# Reading the interface of a minibinder on a DUF2591 protein

The starting design was a helical minibinder of 72 residues that rested its first and third helices against the target, a DUF2591 domain-containing protein.

Target sequence: MNVADLSGLALDYWVARSLHDFVREIHFTDSGTVVSIRGNDRGRPWDGRFTPSTSWEAAAVVLERAQRLEVRERMRDGAVHCVADFAGGQRTVSAHGESLRVALLRAFVISQFGETVDELVRQPQSLFGTHSTPVGEQPSVGIENELPKPDGEIGDIKSAPR

Starting binder: NRDERRERIERILRAMRALFKVFHSEALQKLLERFMRELMEAADSEDDEEFEEGMDEIFDEFFDEFEEIASQ

Folding the sequences together gives this model.
């Protein structure tokens, strides 16, 4: 699939795949129509719906990884051309979208995977191979389904997340 | 509830700061100052549903205006 054509569920999925320093698991909810993730951004958990293609709150995760963002053009139909540099990348990437949010997300996916990606995989995925070690065994749920913390050792051993 | 509000506000502030780090102009600085005040006012909403709707509106309006500034 061309990244330039990603939208909705497919765009949300590939954005989640591109965030390997944050997203640890990808699930599909609402009968496979909504991406849901479990992830951790240096101690800040995210567990639930992840729809950056329609939510700036989710898309801001991508924006935080941008080192430069430039809007080159807004067309009369609302289409946007953006140019961006992302952390860890050498290359400037560009993309178009029906909004700045979509253009930014496509640029981010291109920066991580290039201009084409495989077809979306509609099954739960664990992304341990990319990694940070997933040392916390389910701390992300917040509802503490298994947190009888006896020793209180909260990151005593954790290195800086770099 | 209050912890959930704080987390939402923190995510919004992080997004706004990330934008300012990447793109800086006098117009954007004025936009940030205005939306910081609106964010603080909405944070005092009486119930959680009103708070969530207020945050959604503030965030959407902020990025719409950002897109206008960045298109110049």
């Amino acid at each position: 699939m061309n990244v330039a054509d990603l939208s909705g569920l497919a765009l949300d999925y590939w954005v989640a795949r591109s965030l390997h320093d944050f997203v640890r698991e990808i699930h599909f909810t609402d009968s496979g129509t909504v991406v849901s993730i479990r992830g951790n951004d240096r101690g800040r958990p995210w567990d639930g719906r992840f729809t950056p293609s329609t939510s700036w709150e989710a898309a801001a995760v991508v924006l935080e990884r941008a080192q430069r963002l430039e809007v080159r053009e807004r067309m009369r139909d609302g289409a946007v051309h953006c140019v961006a540099d992302f952390a860890g990348g050498q290359r400037t990437v560009s993309a178009h979208g029906e909004s700045l949010r979509v253009a930014l997300l496509r640029a981010f996916v291109i920066s991580q995977f290039g201009e084409t990606v495989d077809e979306l995989v509609r099954q739960p995925q664990s992304l341990f191979g990319t990694h940070s070690t997933p040392v916390g065994e389910q701390p992300s749920v917040g509802i503490e389904n298994e947190l009888p913390k006896p020793d209180g050792e909260i990151g005593d051993i954790k290195s800086a997340p770099r | 509830n209050r912890d959930e509000r704080r987390e939402r506000i923190e995510r919004i502030l992080r997004a706004m700061r990330a934008l300012f780090k990447v793109f800086h102009s006098e117009a954007l600085q004025k936009l940030l100052e205005r939306f910081m005040r609106e964010l603080m006012e909405a944070a005092d909403s009486e119930d959680d549903e009103e708070f969530e709707e207020g945050m959604d509106e503030i965030f959407d309006e902020f990025f719409d205006e950002f897109e206008e500034i960045a298109s110049q």

Helix 1 began with charge pairing: binder R8 and R11 formed salt bridges to target E57, binder E10 to target R44, and binder R14 to target D41 and E64. Further along, binder A18, L19 and V22 lay against the target stretch from L63 to L69. Helix 3 brought binder F59, F63 and F66 onto a patch around target W56 and L100.

All complexes here were modelled, so the structures and binding outcomes are predictions rather than measurements. Each step was made on the best design so far, the current lead, and judged against it.

## The two ends of helix 1

Step 1 was E4A, at a binder glutamate with no lasting target contact. The swap had essentially no effect on predicted binding and was not kept. Alanine also stayed clear of the target, suggesting that this position mattered little.

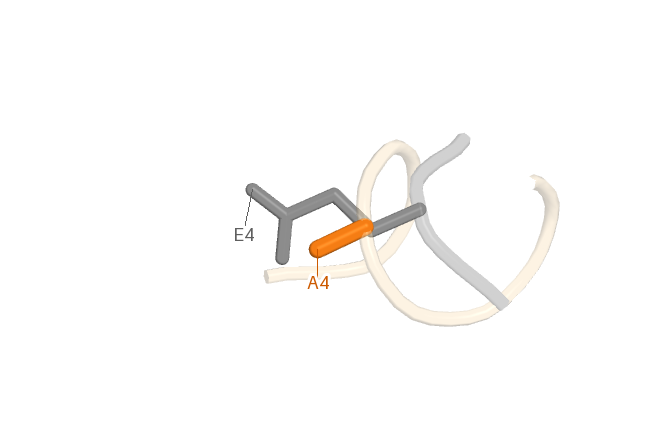
E4A, with the old side chain gray and the new one orange; target residues, blue in these close-ups, are too distant to be drawn here. Throughout, dashed lines are the polar contacts of just the one model drawn; some don't hold up in repeat predictions, and the text doesn't count them.

Step 2 was K21R+V22L. Binder K21 had only grazed target E64 and A66, while V22 rested on target A66, R68 and L69. With both swaps in place, the binder was predicted to bind better and became the current lead. R21 hydrogen-bonded to the target backbone at L63, E64 and A66, and L22 added target Q67, although binder A70 left target V71 as the pose shifted. Arginine can reach several backbone carbonyls at once, but this step could not divide the credit between the swaps.

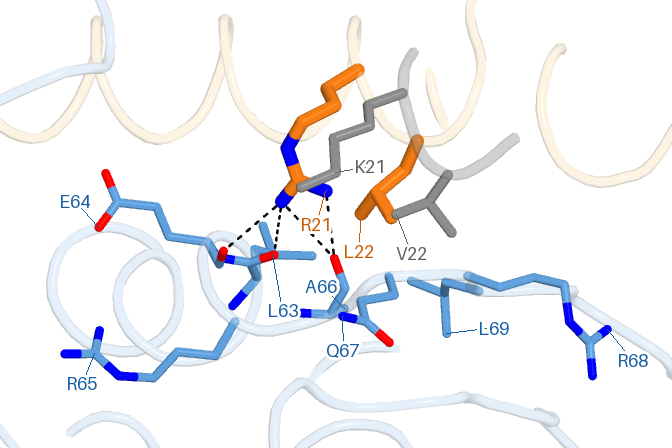
K21R+V22L beside the target stretch from L63 to L69.

Step 3, F23N, replaced a binder loop phenylalanine that had leaned on target L69. Computed binding was far tighter, and the swap was carried forward. N23 made no steady contact itself, but the binder resettled: its F63 met target L63, A70 regained target V71, and E67 hydrogen-bonded to the backbone of target L100. Binder E10 lost its salt bridge. Removing the bulky ring may have let helix 3 seat better.

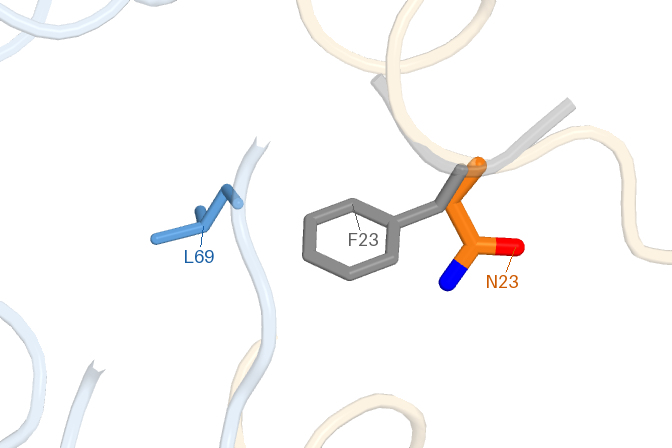
F23N beside target L69.

## Against the target's 63 to 69 stretch

Step 4 was L22I, where the binder's leucine had spanned target L63 and A66 through L69. Predicted binding went down relative to the current lead, so leucine stayed. Isoleucine missed target L63 and A66, binder R11 lost its bridge to target E57, and R21 lost its bond to target E64. Branching close to the backbone probably suited this surface less well.

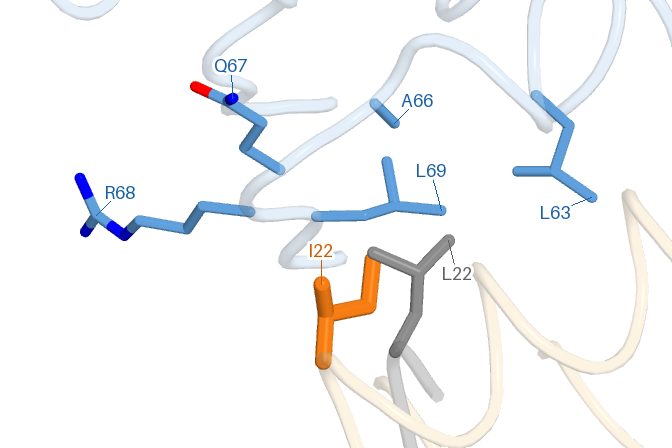
L22I with target L63, A66, Q67, R68 and L69.

Step 5, R21K, restored lysine where the binder's arginine had been bonding to the backbone of target E64 and A66. Expected affinity was far lower, and arginine was retained. Lysine held no steady contact. Since both residues are positive, the advantage likely lay in arginine's broad guanidinium group and its hydrogen bonds.

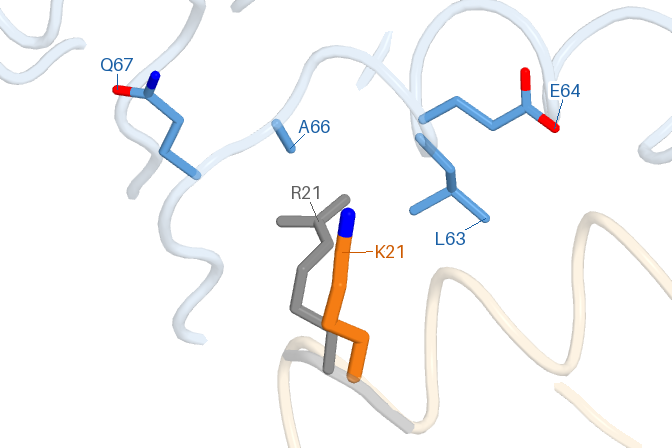
R21K with target L63, E64, A66 and Q67.

Step 6 was L22E, at the leucine covering target L63 and A66 through L69. Introducing it greatly impaired predicted binding, and it was dropped. Glutamate found no stable partner, even with target R68 in that stretch, and the binder adopted a different pose. The site seemed to need nonpolar packing, which a carboxylate supplies poorly.

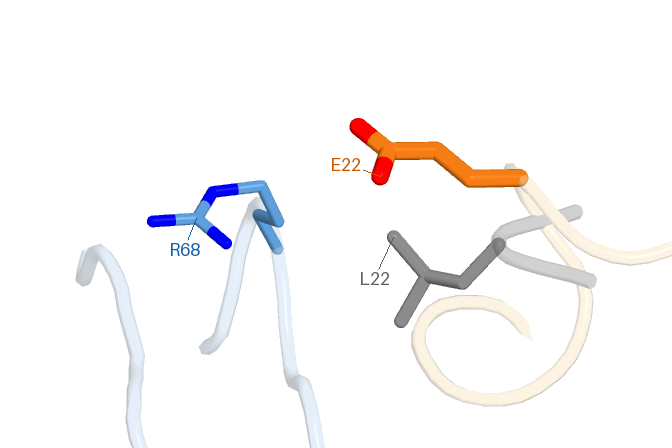
L22E near target R68, with the old binder laid onto the new pose.

## The middle of helix 1

Step 7, A15E, changed a binder alanine that had just brushed target A60 and E64. With this swap, the binder was expected to bind far worse, and the lead stood. E15 pressed against target E64 and lay near target D41, while binder R14 stopped packing on E64. Crowding and repulsion among the acids were plausible causes.

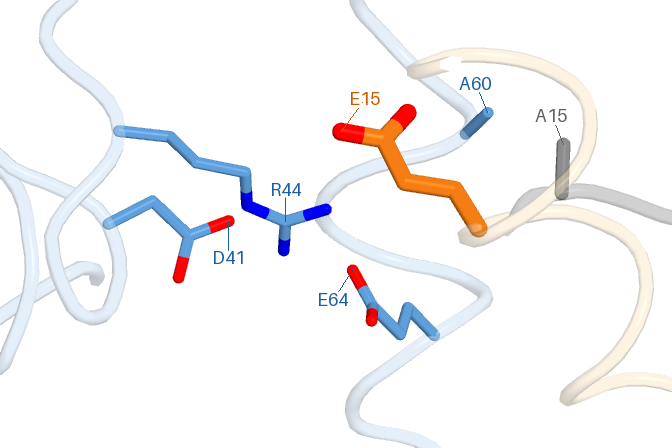
A15E among target D41, R44, A60 and E64.

Step 8 was L19M, at a binder leucine resting on target L63. Binding was computed to be far weaker, so L19 remained. Methionine still touched L63, though binder E67 lost its bond to target L100 and A70 left target V71. A more flexible side chain may have fitted less snugly, but the contacts did not explain so large a drop.

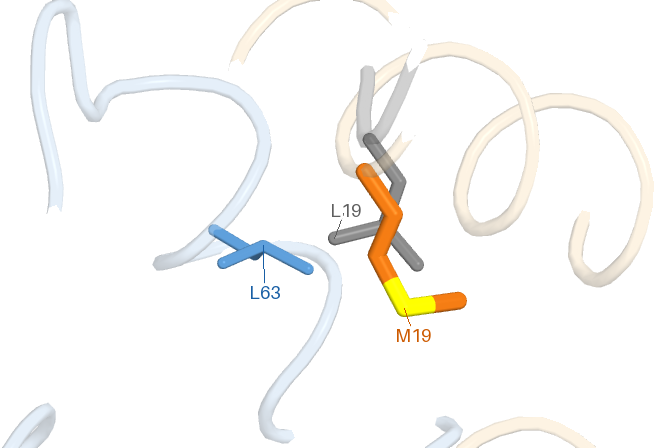
L19M beside target L63, with the old binder laid onto the new pose.

Step 9 was E7V+A15V. Binder E7 had no regular partner, and A15 lightly touched target A60 and E64. Modelled binding fell sharply, and neither swap was kept. V7 remained free, V15 packed against target A60, and binder R11 lost its bridge to target E57. Together with A15E, this suggested little room at position 15, although E7V could have contributed.

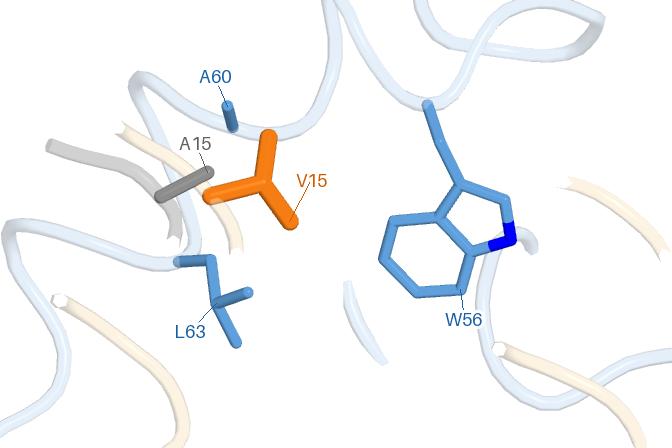
A15V with target W56, A60 and L63.

Step 10, A18L, enlarged a binder alanine that sat against target E64. Predicted affinity was much lower than the current lead's, and alanine stayed. Leucine reached both target L63 and E64, but binder R21 lost its backbone bonds and L22 slipped off target A66. The extra bulk apparently displaced more valuable neighbouring contacts.

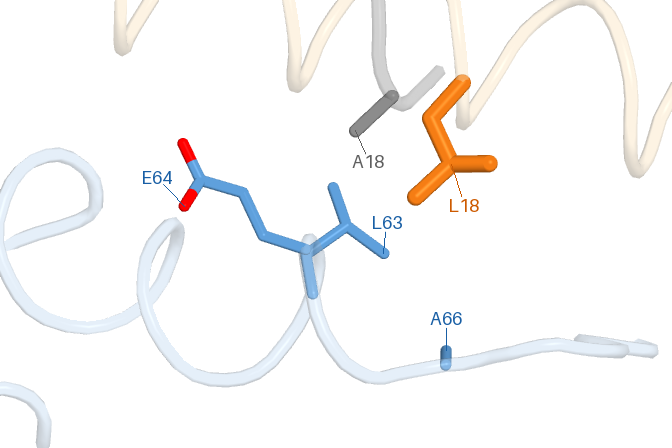
A18L with target L63, E64 and A66.

## Helix 3 and the patch around target L100

Step 11 was F66W, at a binder phenylalanine lying against target L100. The swap improved predicted binding and joined the current lead. Tryptophan spanned target W56, L69 and L100. Binder E67 moved its hydrogen bond from the target's L100 backbone to W56, and A70 loosened from target V71. The larger ring probably covered this hydrophobic patch more fully.

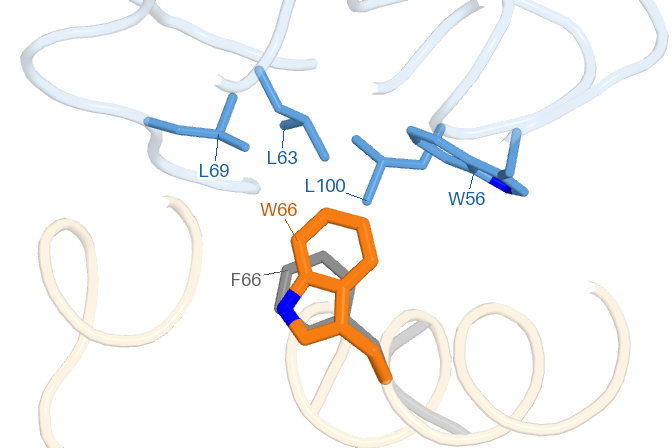
F66W with target W56, L63, L69 and L100, the old binder laid onto the new pose.

## Around the edges of the interface

Step 12, E33A, changed a glutamate on binder helix 2 that had no sustained target contact. The variant was predicted to bind about as well and was not adopted. The pose shifted, but alanine likewise found no partner, so the charge seemed dispensable.

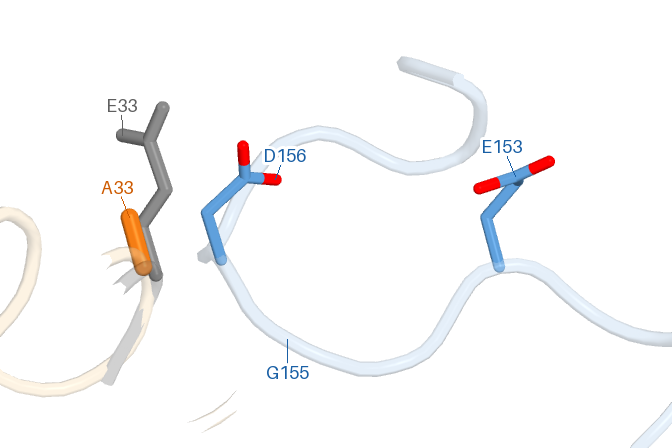
E33A with target E153, G155 and D156.

Step 13 was I9A, at a helix 1 isoleucine that did not consistently touch the target. Computed binding was much weaker, and I9 was kept. Alanine made no steady contact either, yet binder F63 left target L63 and E67 lost its hold on target W56. Isoleucine may have braced the binder's own helices, though the interface contacts could not establish that.

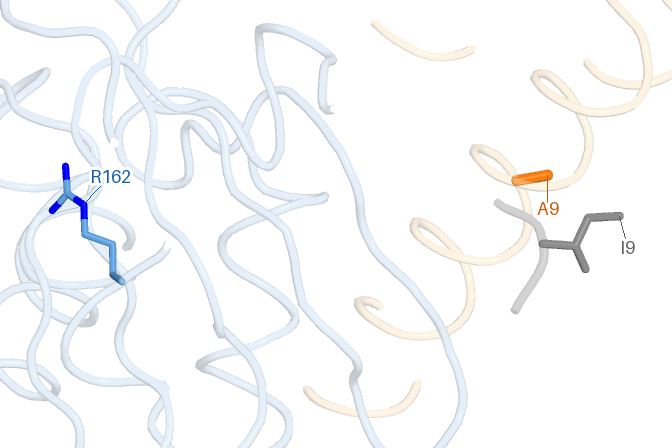
I9A with target R162.

Step 14, N1S+I12F, changed two binder residues without steady target partners. Predicted binding stayed about level, leaving the lead unchanged. Neither new side chain engaged the target despite a shift in pose, which may explain the indifference.

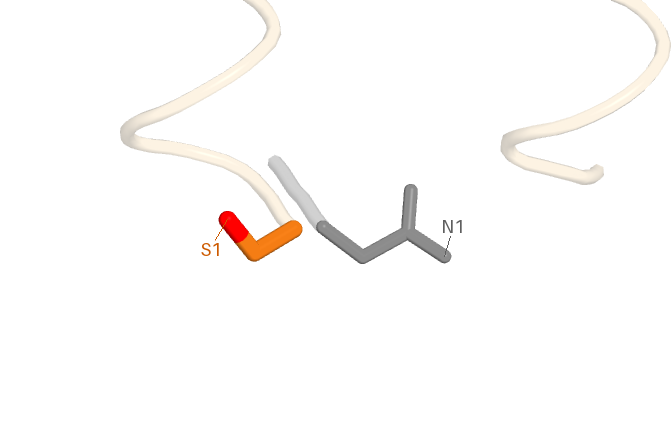
N1S, with no target residue near enough to draw.

Step 15 tried N1S alone, at the binder's unengaged first residue. Expected affinity was similar, and the swap was set aside. Serine stayed free, and a new contact between binder M40 and target E153 brought no evident benefit.

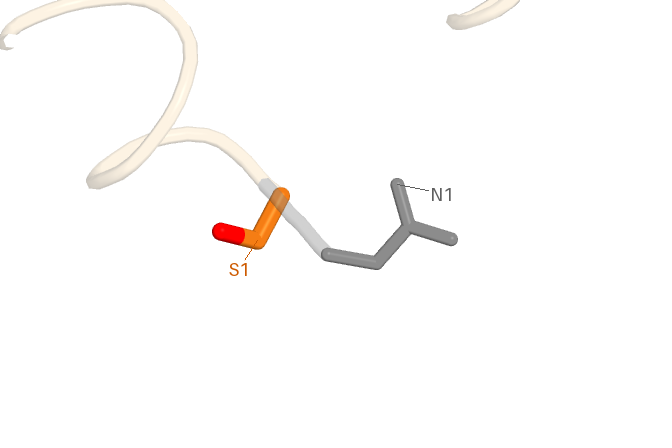
N1S, with the target too far away to be shown.

Step 16 was N1S+A70I. Binder N1 had no partner, and A70 on helix 3 only skimmed target V71 and L100. The pair severely impaired predicted binding and was rejected. S1 stayed free, while I70 met target L69, binder L22 lost that same residue, and binder E67 parted from target W56. Because N1S alone had been neutral, the likely cause was isoleucine intruding on an occupied patch.

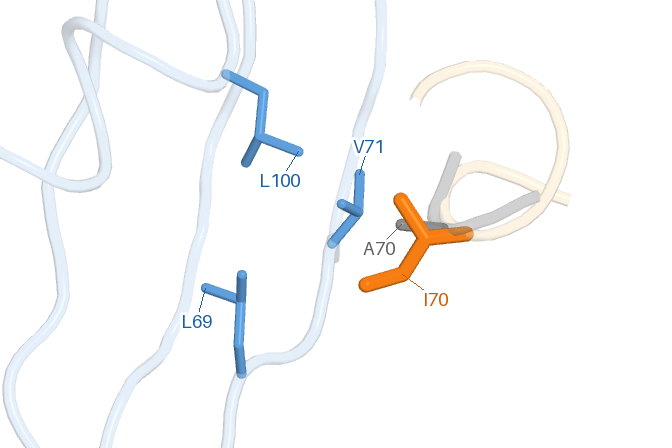
A70I with target L69, V71 and L100.

## The interface as a whole

The best design came from step 11. It carried K21R+V22L+F23N+F66W, had a confidently modelled interface, and was predicted to bind far better than the start.

Final binder: NRDERRERIERILRAMRALFRLNHSEALQKLLERFMRELMEAADSEDDEEFEEGMDEIFDEFFDEWEEIASQ

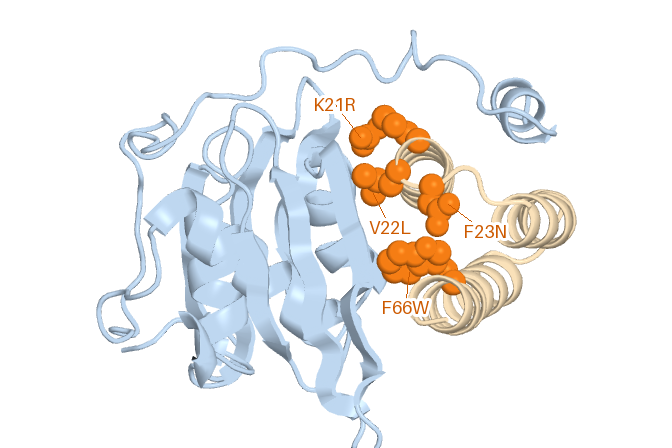
The final complex, with the target pale blue, the binder pale orange and side chains that differ from the start as orange spheres.

For this target, the predictions favor a binder with arginine at 21 to bond to the backbone of target E64 and A66, leucines at 19 and 22 against the target's 63 to 69 stretch, and tryptophan at 66 across target W56, L69 and L100. They prefer asparagine to phenylalanine at binder position 23, and isoleucine to alanine at 9, although neither preferred residue steadily touched the target. Binder R8, R11 and R14 paired with target E57 and E64, and binder F59, F63 and E67 helped seat helix 3, but none of these was swapped.

The predictions argue against lysine at binder position 21, isoleucine or glutamate at 22, methionine at 19, and the larger side chains tried in place of the alanines at 15, 18 and 70. Extra bulk appeared to pay only where it left the existing anchors room to sit.